# Shaping a minibinder against toxin Y4kP

The target is Y4kP, a bacterial toxin. Its site consists of an N-terminal strand and neighboring helices, where hydrophobic side chains lie among charged and polar ones. The binder is a helical miniprotein of 74 residues.

Target sequence: MQIRWLENAVVDLQKLRAYIQKENPKAANTIAKRIYEAIDLLSSHPGMGRAGRVPYSRELIISGSNYIISYRVKAERIEILRVLHASMPWPEEL

Starting binder: MKKEYKIYVELLNEFFDFYDEKKKKGELTKKQKKEFLKFFLYMLYAFPGSDEDGEEDWKELKKEKKKLEKIINQ

Folding the sequences together gives this model.
């Protein structure tokens, strides 16, 4: 299925990159690779995530990390809504 | 909404459109998949507008994307 990044998810990626480069630069390539691989799996397996905390959304925990991809499935595409750290307060809307 | 984020969103989605197109054809080799990953990593670290004038970074990002397209389409 087609992958579509929404703007809030891209802002999340920028914040994630900035945080990891500052706090754990050795992990930067590893987490970026895990994000890429998770998105690739979603394109083939749109239902692999769990039901999300926000209605009509799904969540995929990125294996080996504390990051969660929030997404929704449309007829012809997967929309990437957010990329969130599990310890952060969850947004009320996506 | 910053202009930088809109351009980056467009480029990121174009990248995934290109990847999905090649994946659907079943024509991706292991080497080609590695090139896509390399470019994704480059996009994350070349994010323009994070700390300075990003205009040159946009030109470089678009140039690297065209290099990827040539490598994949060979």
């Amino acid at each position: 299925m087609q992958i579509r990044w929404l703007e809030n998810a891209v802002v999340d990626l920028q914040k994630l990159r900035a945080y990891i480069q500052k706090e754990n630069p050795k992990a930067a390539n590893t987490i970026a690779k895990r994000i890429y691989e998770a998105i690739d799996l979603l394109s083939s397996h749109p239902g692999m995530g769990r039901a999300g905390r926000v209605p009509y959304s799904r969540e995929l925990i990125i294996s080996g990390s504390n990051y969660i991809i929030s997404y929704r499935v449309k007829a012809e595409r997967i929309e990437i809504l957010r990329v969130l750290h599990a310890s952060m307060p969850w947004p009320e809307e996506l | 909404m910053k202009k930088e984020y809109k351009i980056y969103v467009e480029l990121l989605n174009e990248f995934f459109d290109f990847y999905d197109e090649k994946k659907k054809k079943g024509e991706l080799t292991k080497k080609q998949k590695k090139e896509f990953l390399k470019f994704f990593l480059y996009m994350l670290y070349a994010f323009p507008g994070s700390d300075e004038d990003g205009e040159e970074d946009w030109k470089e990002l678009k140039k690297e994307k065209k290099k990827l397209e040539k490598i994949i389409n060979q």

All structures and binding effects described here are computed predictions, not laboratory measurements. Each round applies one or more swaps to the incumbent, the best design so far.

## The central aromatic patch and the strand

What happens when binder Phe40, in helix 2, changes to Ile?

Result: The swap is predicted to be severely damaging. Phe40 rests against target Tyr36, whereas the Ile variant cannot be placed reliably on the target. A shorter, branched side chain probably cannot stand in for the ring. The starting design remains the incumbent.

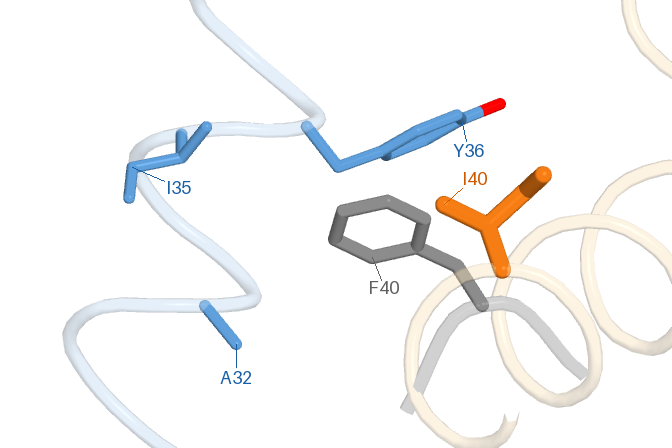
Binder Phe40 to Ile near target Ala32, Ile35 and Tyr36, with the old side chain gray, the new one orange and target residues blue. Each close-up shows one of several predicted models, with close polar atoms joined by dashes; the description keeps to bonds found in a majority of the models.

How does binder helix 1 take Asn13 to Tyr, Phe16 to Trp, Asp17 to Tyr and Asp20 to Ile together?

Result: The calculation strongly disfavors the set, which is dropped. In the incumbent, Asn13 hydrogen-bonds to the backbone of target Trp5, Asp17 forms a salt bridge with target Arg4, and Phe16 nestles among target Ile3, Trp5, Tyr36 and Ile39. The variant has no dependable bound arrangement. Added bulk and lost polar pairing are plausible causes, but no single swap can be blamed.

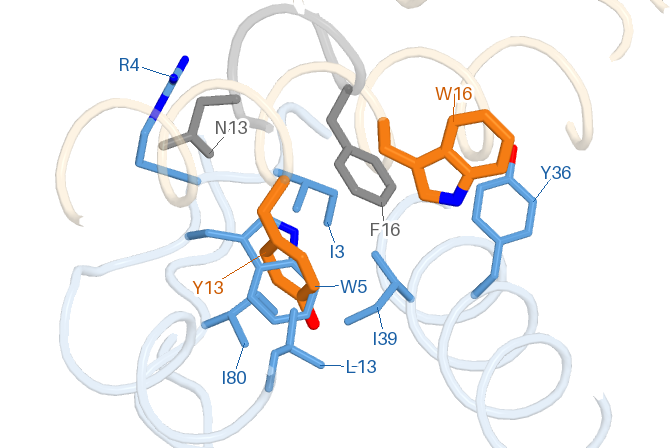
Binder Phe16 to Trp and Asn13 to Tyr, overlaid on the earlier pose near target Ile3, Arg4, Trp5 and Tyr36.

## The loop and the helix faces

What does Phe47 to Leu do in the loop after binder helix 2?

Result: This design is predicted to bind better and becomes the incumbent. Leu keeps the contact with target Gln14 and also reaches target Leu13. Binder Pro48 gains a backbone hydrogen bond to that glutamine, suggesting that the smaller side chain lets the loop settle closer.

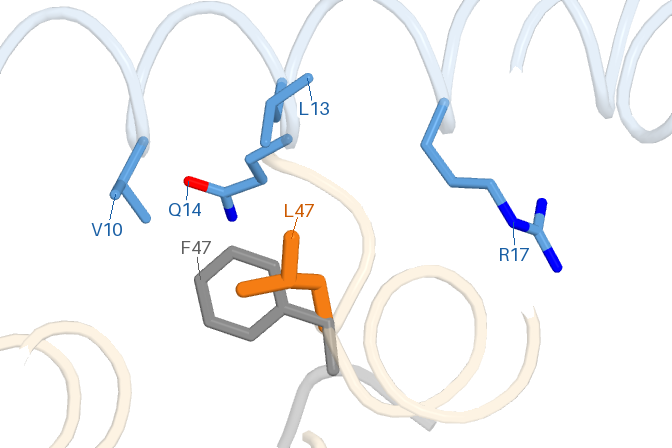
Binder Phe47 to Leu beside target Leu13, Gln14 and Arg17.

What follows from Leu12 to Val in binder helix 1?

Result: The variant is less likely to bind, by the model, so Leu stays. Either residue touches target Trp5, but binder Phe40 loses target Ile35, and binder Tyr5 shifts from target Gln14 to Val11. Valine may be too short to fill the space as well.

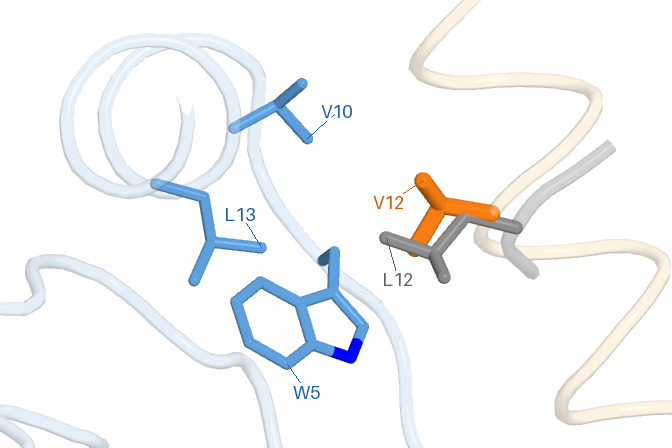
Binder Leu12 to Val beside target Trp5, Val10 and Leu13.

How does Phe36 to Trp, in binder helix 2, fare?

Result: It is predicted to be highly deleterious and is discarded. Phe36 only grazes target Tyr36. Trp presses against that tyrosine, while binder Phe16 loses touch with it. The larger ring may disturb the surrounding fit, so a new contact need not be a gain.

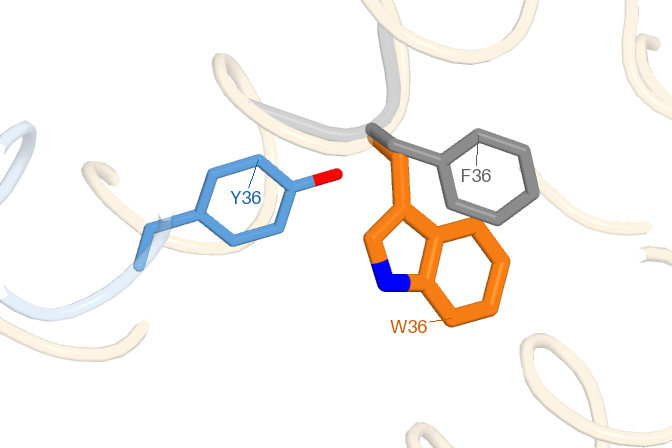
Binder Phe36 to Trp beside target Tyr36.

What about Tyr45 to Lys, near the end of binder helix 2?

Result: The swap is predicted to be neutral, and Tyr stays. Its hydrogen bond to target Asn29 gives way to glancing contacts between Lys and target Arg17 and Asn29. That bond appears to matter little in this setting.

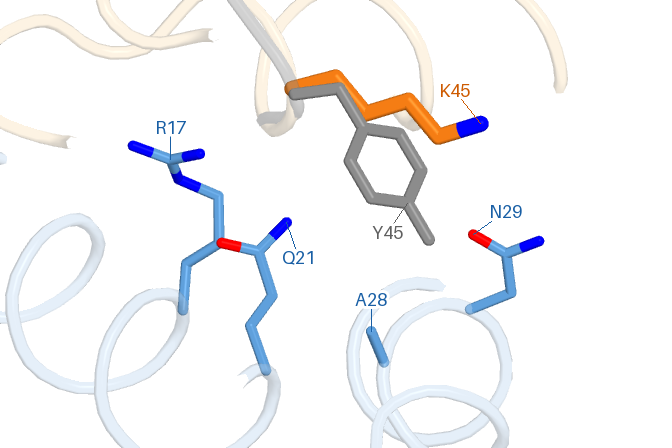
Binder Tyr45 to Lys near target Arg17, Gln21, Ala28 and Asn29.

What is the effect of Phe15 to Leu in binder helix 1?

Result: The design is predicted to bind worse, so Phe is kept. The ring leans on target Tyr36, while Leu finds no lasting partner, and binder Phe16 also parts from that tyrosine. New hydrogen bonds elsewhere apparently fail to repay the lost aromatic packing.

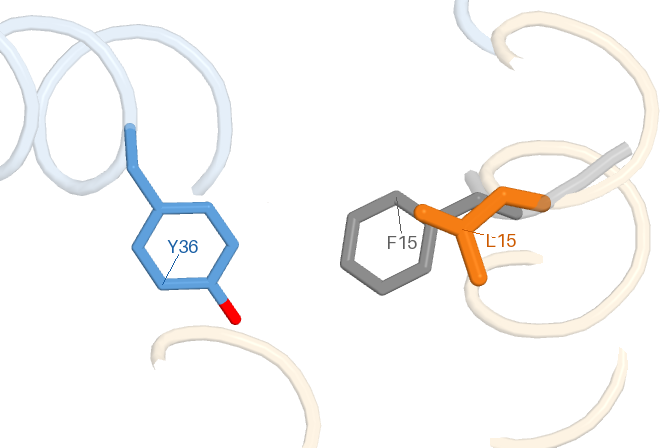
Binder Phe15 to Leu beside target Tyr36.

And Tyr19 to Ala, one turn along the same binder helix?

Result: The swap is predicted to be tolerated, leaving the incumbent in place. Tyr touches and hydrogen-bonds to target Asp40, and Ala makes no stable contact. Water competes for such polar partners, which may explain the negligible cost.

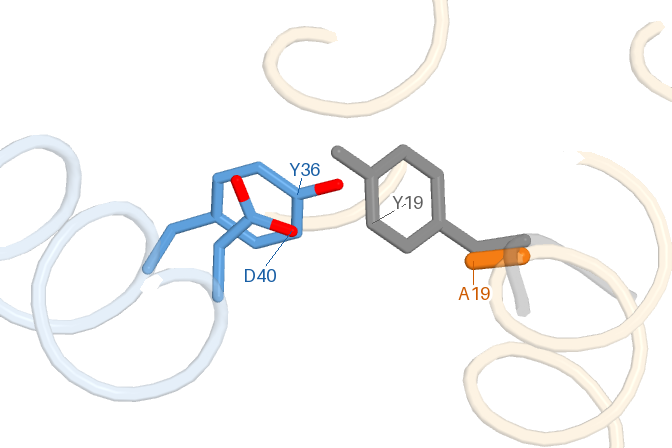
Binder Tyr19 to Ala near target Tyr36 and Asp40.

## The surface between the target helices

What comes of Leu44 to Phe in binder helix 2?

Result: The calculation favors it, making this the new incumbent. Leu contacts target Leu13 and Ala32. Phe spans target Leu16, Arg17, Ala28 and Ala32, with a backbone hydrogen bond to the arginine. The small alanines probably leave room for a broad ring to bridge the helices.

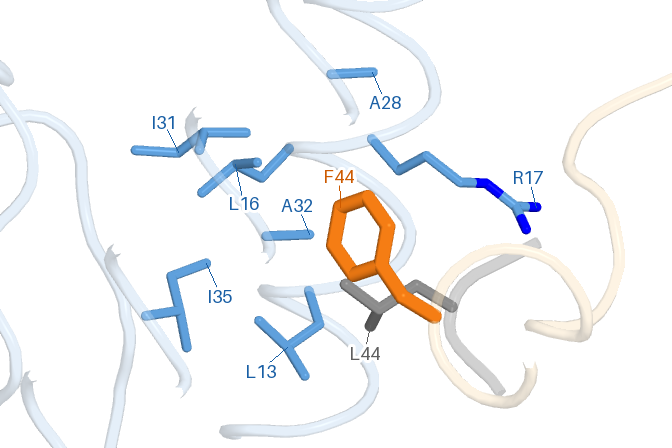
Binder Leu44 to Phe among target Leu13, Leu16, Arg17, Ala28 and Ala32.

Does Leu37 to Ile, earlier in that binder helix, make a difference?

Result: Predicted binding is about the same, and Leu remains. Ile keeps target Tyr36 but gives up target Lys33, while binder Phe40 regains target Ile35. Either aliphatic shape seems adequate here.

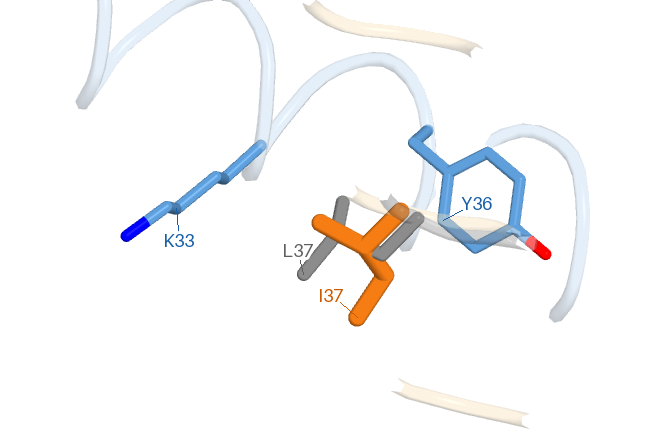
Binder Leu37 to Ile beside target Lys33 and Tyr36.

What if the binder takes Asp20 to Asn, Phe40 to Leu, Ala46 to Thr and Ser50 to Ala?

Result: By the model, this variant is far less likely to bind, and it is set aside. Leu40 retains target Tyr36 but loses target Ala32, and binder Phe15 and Phe16 both separate from the tyrosine. The other swapped positions make marginal contact at most. Losing the Phe40 ring is the likeliest cause, given the first round, though it is not isolated here.

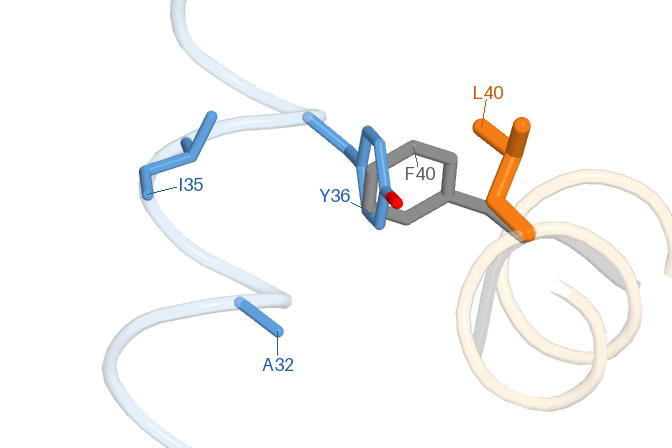
Binder Phe40 to Leu near target Ala32, Ile35 and Tyr36.

## The rim of the interface

How does Tyr5 to Arg play out at the start of binder helix 1?

Result: The prediction is neutral, so the incumbent stands. Tyr lies against target Val10, Val11 and Gln14. Arg keeps target Val11 and forms a salt bridge with target Glu7, but binder Asp17 loses its bridge to target Arg4. The gains and losses may cancel.

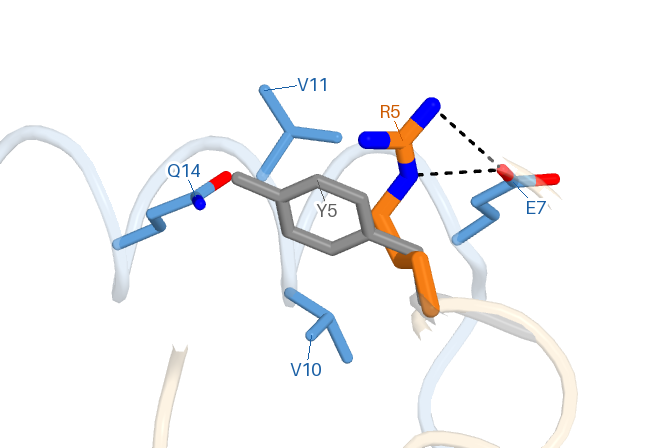
Binder Tyr5 to Arg near target Glu7, Val10, Val11 and Gln14.

What do the binder swaps Lys33 to Arg, Leu41 to Ile, Gly49 to Asp and Lys63 to Glu do together?

Result: The set is predicted to be beneficial, and all four are carried forward. In the loop, where Gly49 only skims the target, Asp forms a salt bridge with target Arg17. Ile41 touches target Ala32 more lightly than Leu, Arg33 brushes target Asp40, and position 63, in helix 3, stays out of contact. Binder Phe44 also gains target Ile31. The new charge pair is an appealing explanation, but its share cannot be separated.

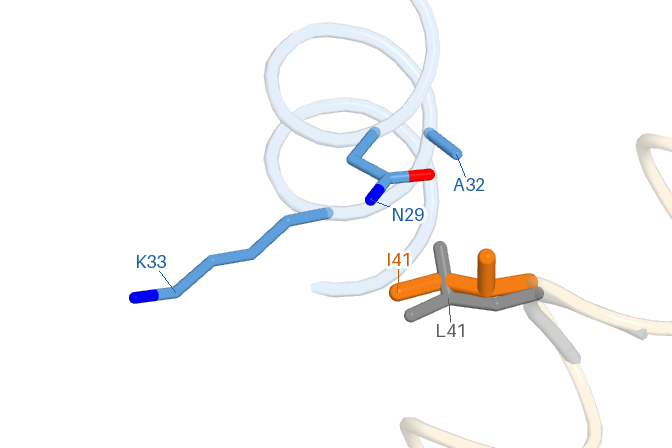
Binder Leu41 to Ile beside target Asn29, Ala32 and Lys33.

What happens with Lys23 to Ile, late in binder helix 1?

Result: The calculation has no clear preference, and Lys is retained. Ile forfeits a salt bridge with target Asp40 and hydrogen bonds to target Ser43 and Ser44, making no steady contact itself. As with binder Tyr19, polar links at this edge seem individually dispensable.

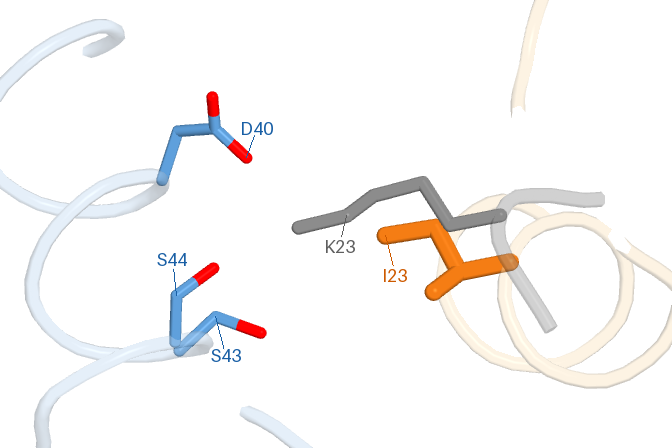
Binder Lys23 to Ile near target Asp40, Ser43 and Ser44.

How does binder Tyr45 to Lys fare on the present incumbent?

Result: Here it is predicted to be advantageous and is adopted. Lys gives up the ring's packing against target Ala28 and Asn29, yet keeps the hydrogen bond to the asparagine and a backbone bond to target Arg17. Binder Ile41 now settles against target Asn29 and Ala32. Since the same swap is neutral earlier, its value probably depends on intervening changes, perhaps the neighboring Ile41 and Phe44.

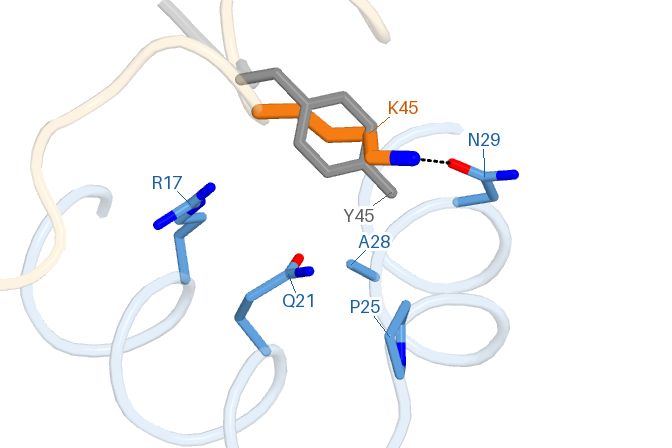
Binder Tyr45 to Lys near target Arg17, Pro25, Ala28 and Asn29.

What of Tyr5 to Leu, Phe15 to Tyr, Ser50 to Pro and Asp51 to Glu, combined in the binder?

Result: The group is predicted to be neutral and is not taken up. Position 5 trades target Gln14 for Val10, and Tyr15 keeps a ring against target Tyr36. Pro50 meets target Gln14, Lys15 and Ala18, where Ser hardly reaches, while position 51 stays unengaged. Binder Phe16 again loses target Tyr36, so that loss does not always signal worse predicted binding.

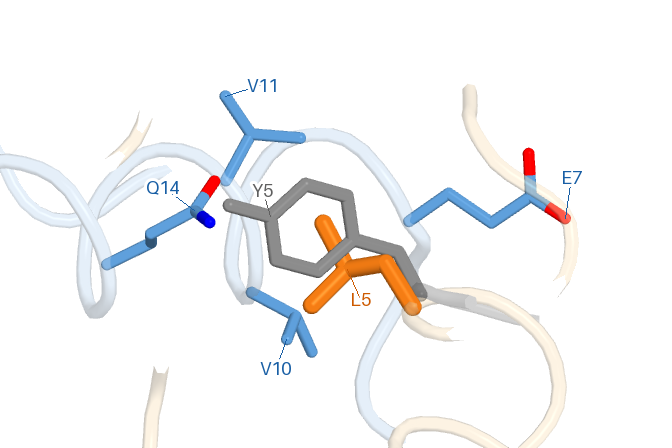
Binder Tyr5 to Leu near target Glu7, Val10, Val11 and Gln14.

## The interface as a whole

The best design is the incumbent from round 15. It carries Lys33 to Arg, Leu41 to Ile, Leu44 to Phe, Tyr45 to Lys, Phe47 to Leu, Gly49 to Asp and Lys63 to Glu. It is predicted to bind far better than the start, with a confidently modelled interface.

Final binder: MKKEYKIYVELLNEFFDFYDEKKKKGELTKKQRKEFLKFFIYMFKALPDSDEDGEEDWKELKEEKKKLEKIINQ

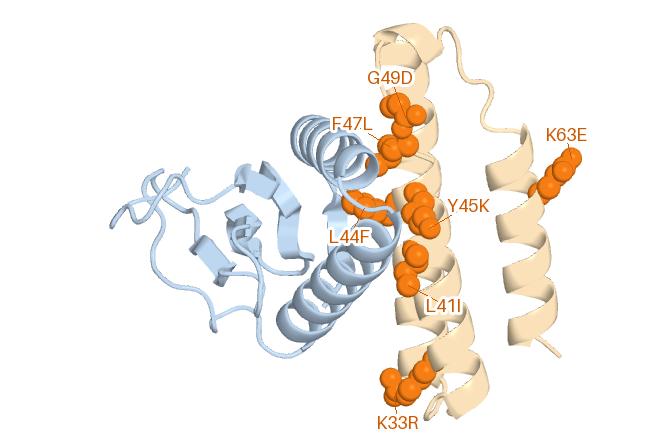
The final complex, with the target pale blue, the binder pale orange and side chains that differ from the start as orange spheres.

The predictions favor a binder that surrounds target Tyr36 with aromatic rings at positions 15, 16 and 40, and sets Leu12 against target Trp5. They prefer the broad Phe44 between the target helices but the smaller Leu47 in the loop. Lys45 is favored with its final neighbors, and Asp49, facing target Arg17, belongs to a favored group. Binder Asn13 and Asp17 supply polar links to the target strand, although they, like Phe16, are never varied alone. Binder positions 5, 19, 23 and 37 tolerate the replacements tried.

The predictions argue against aliphatic replacements for binder Phe15 or Phe40, shortening Leu12, enlarging Phe36 to Trp, and loading the strand-facing side of helix 1 with several bulky residues at once.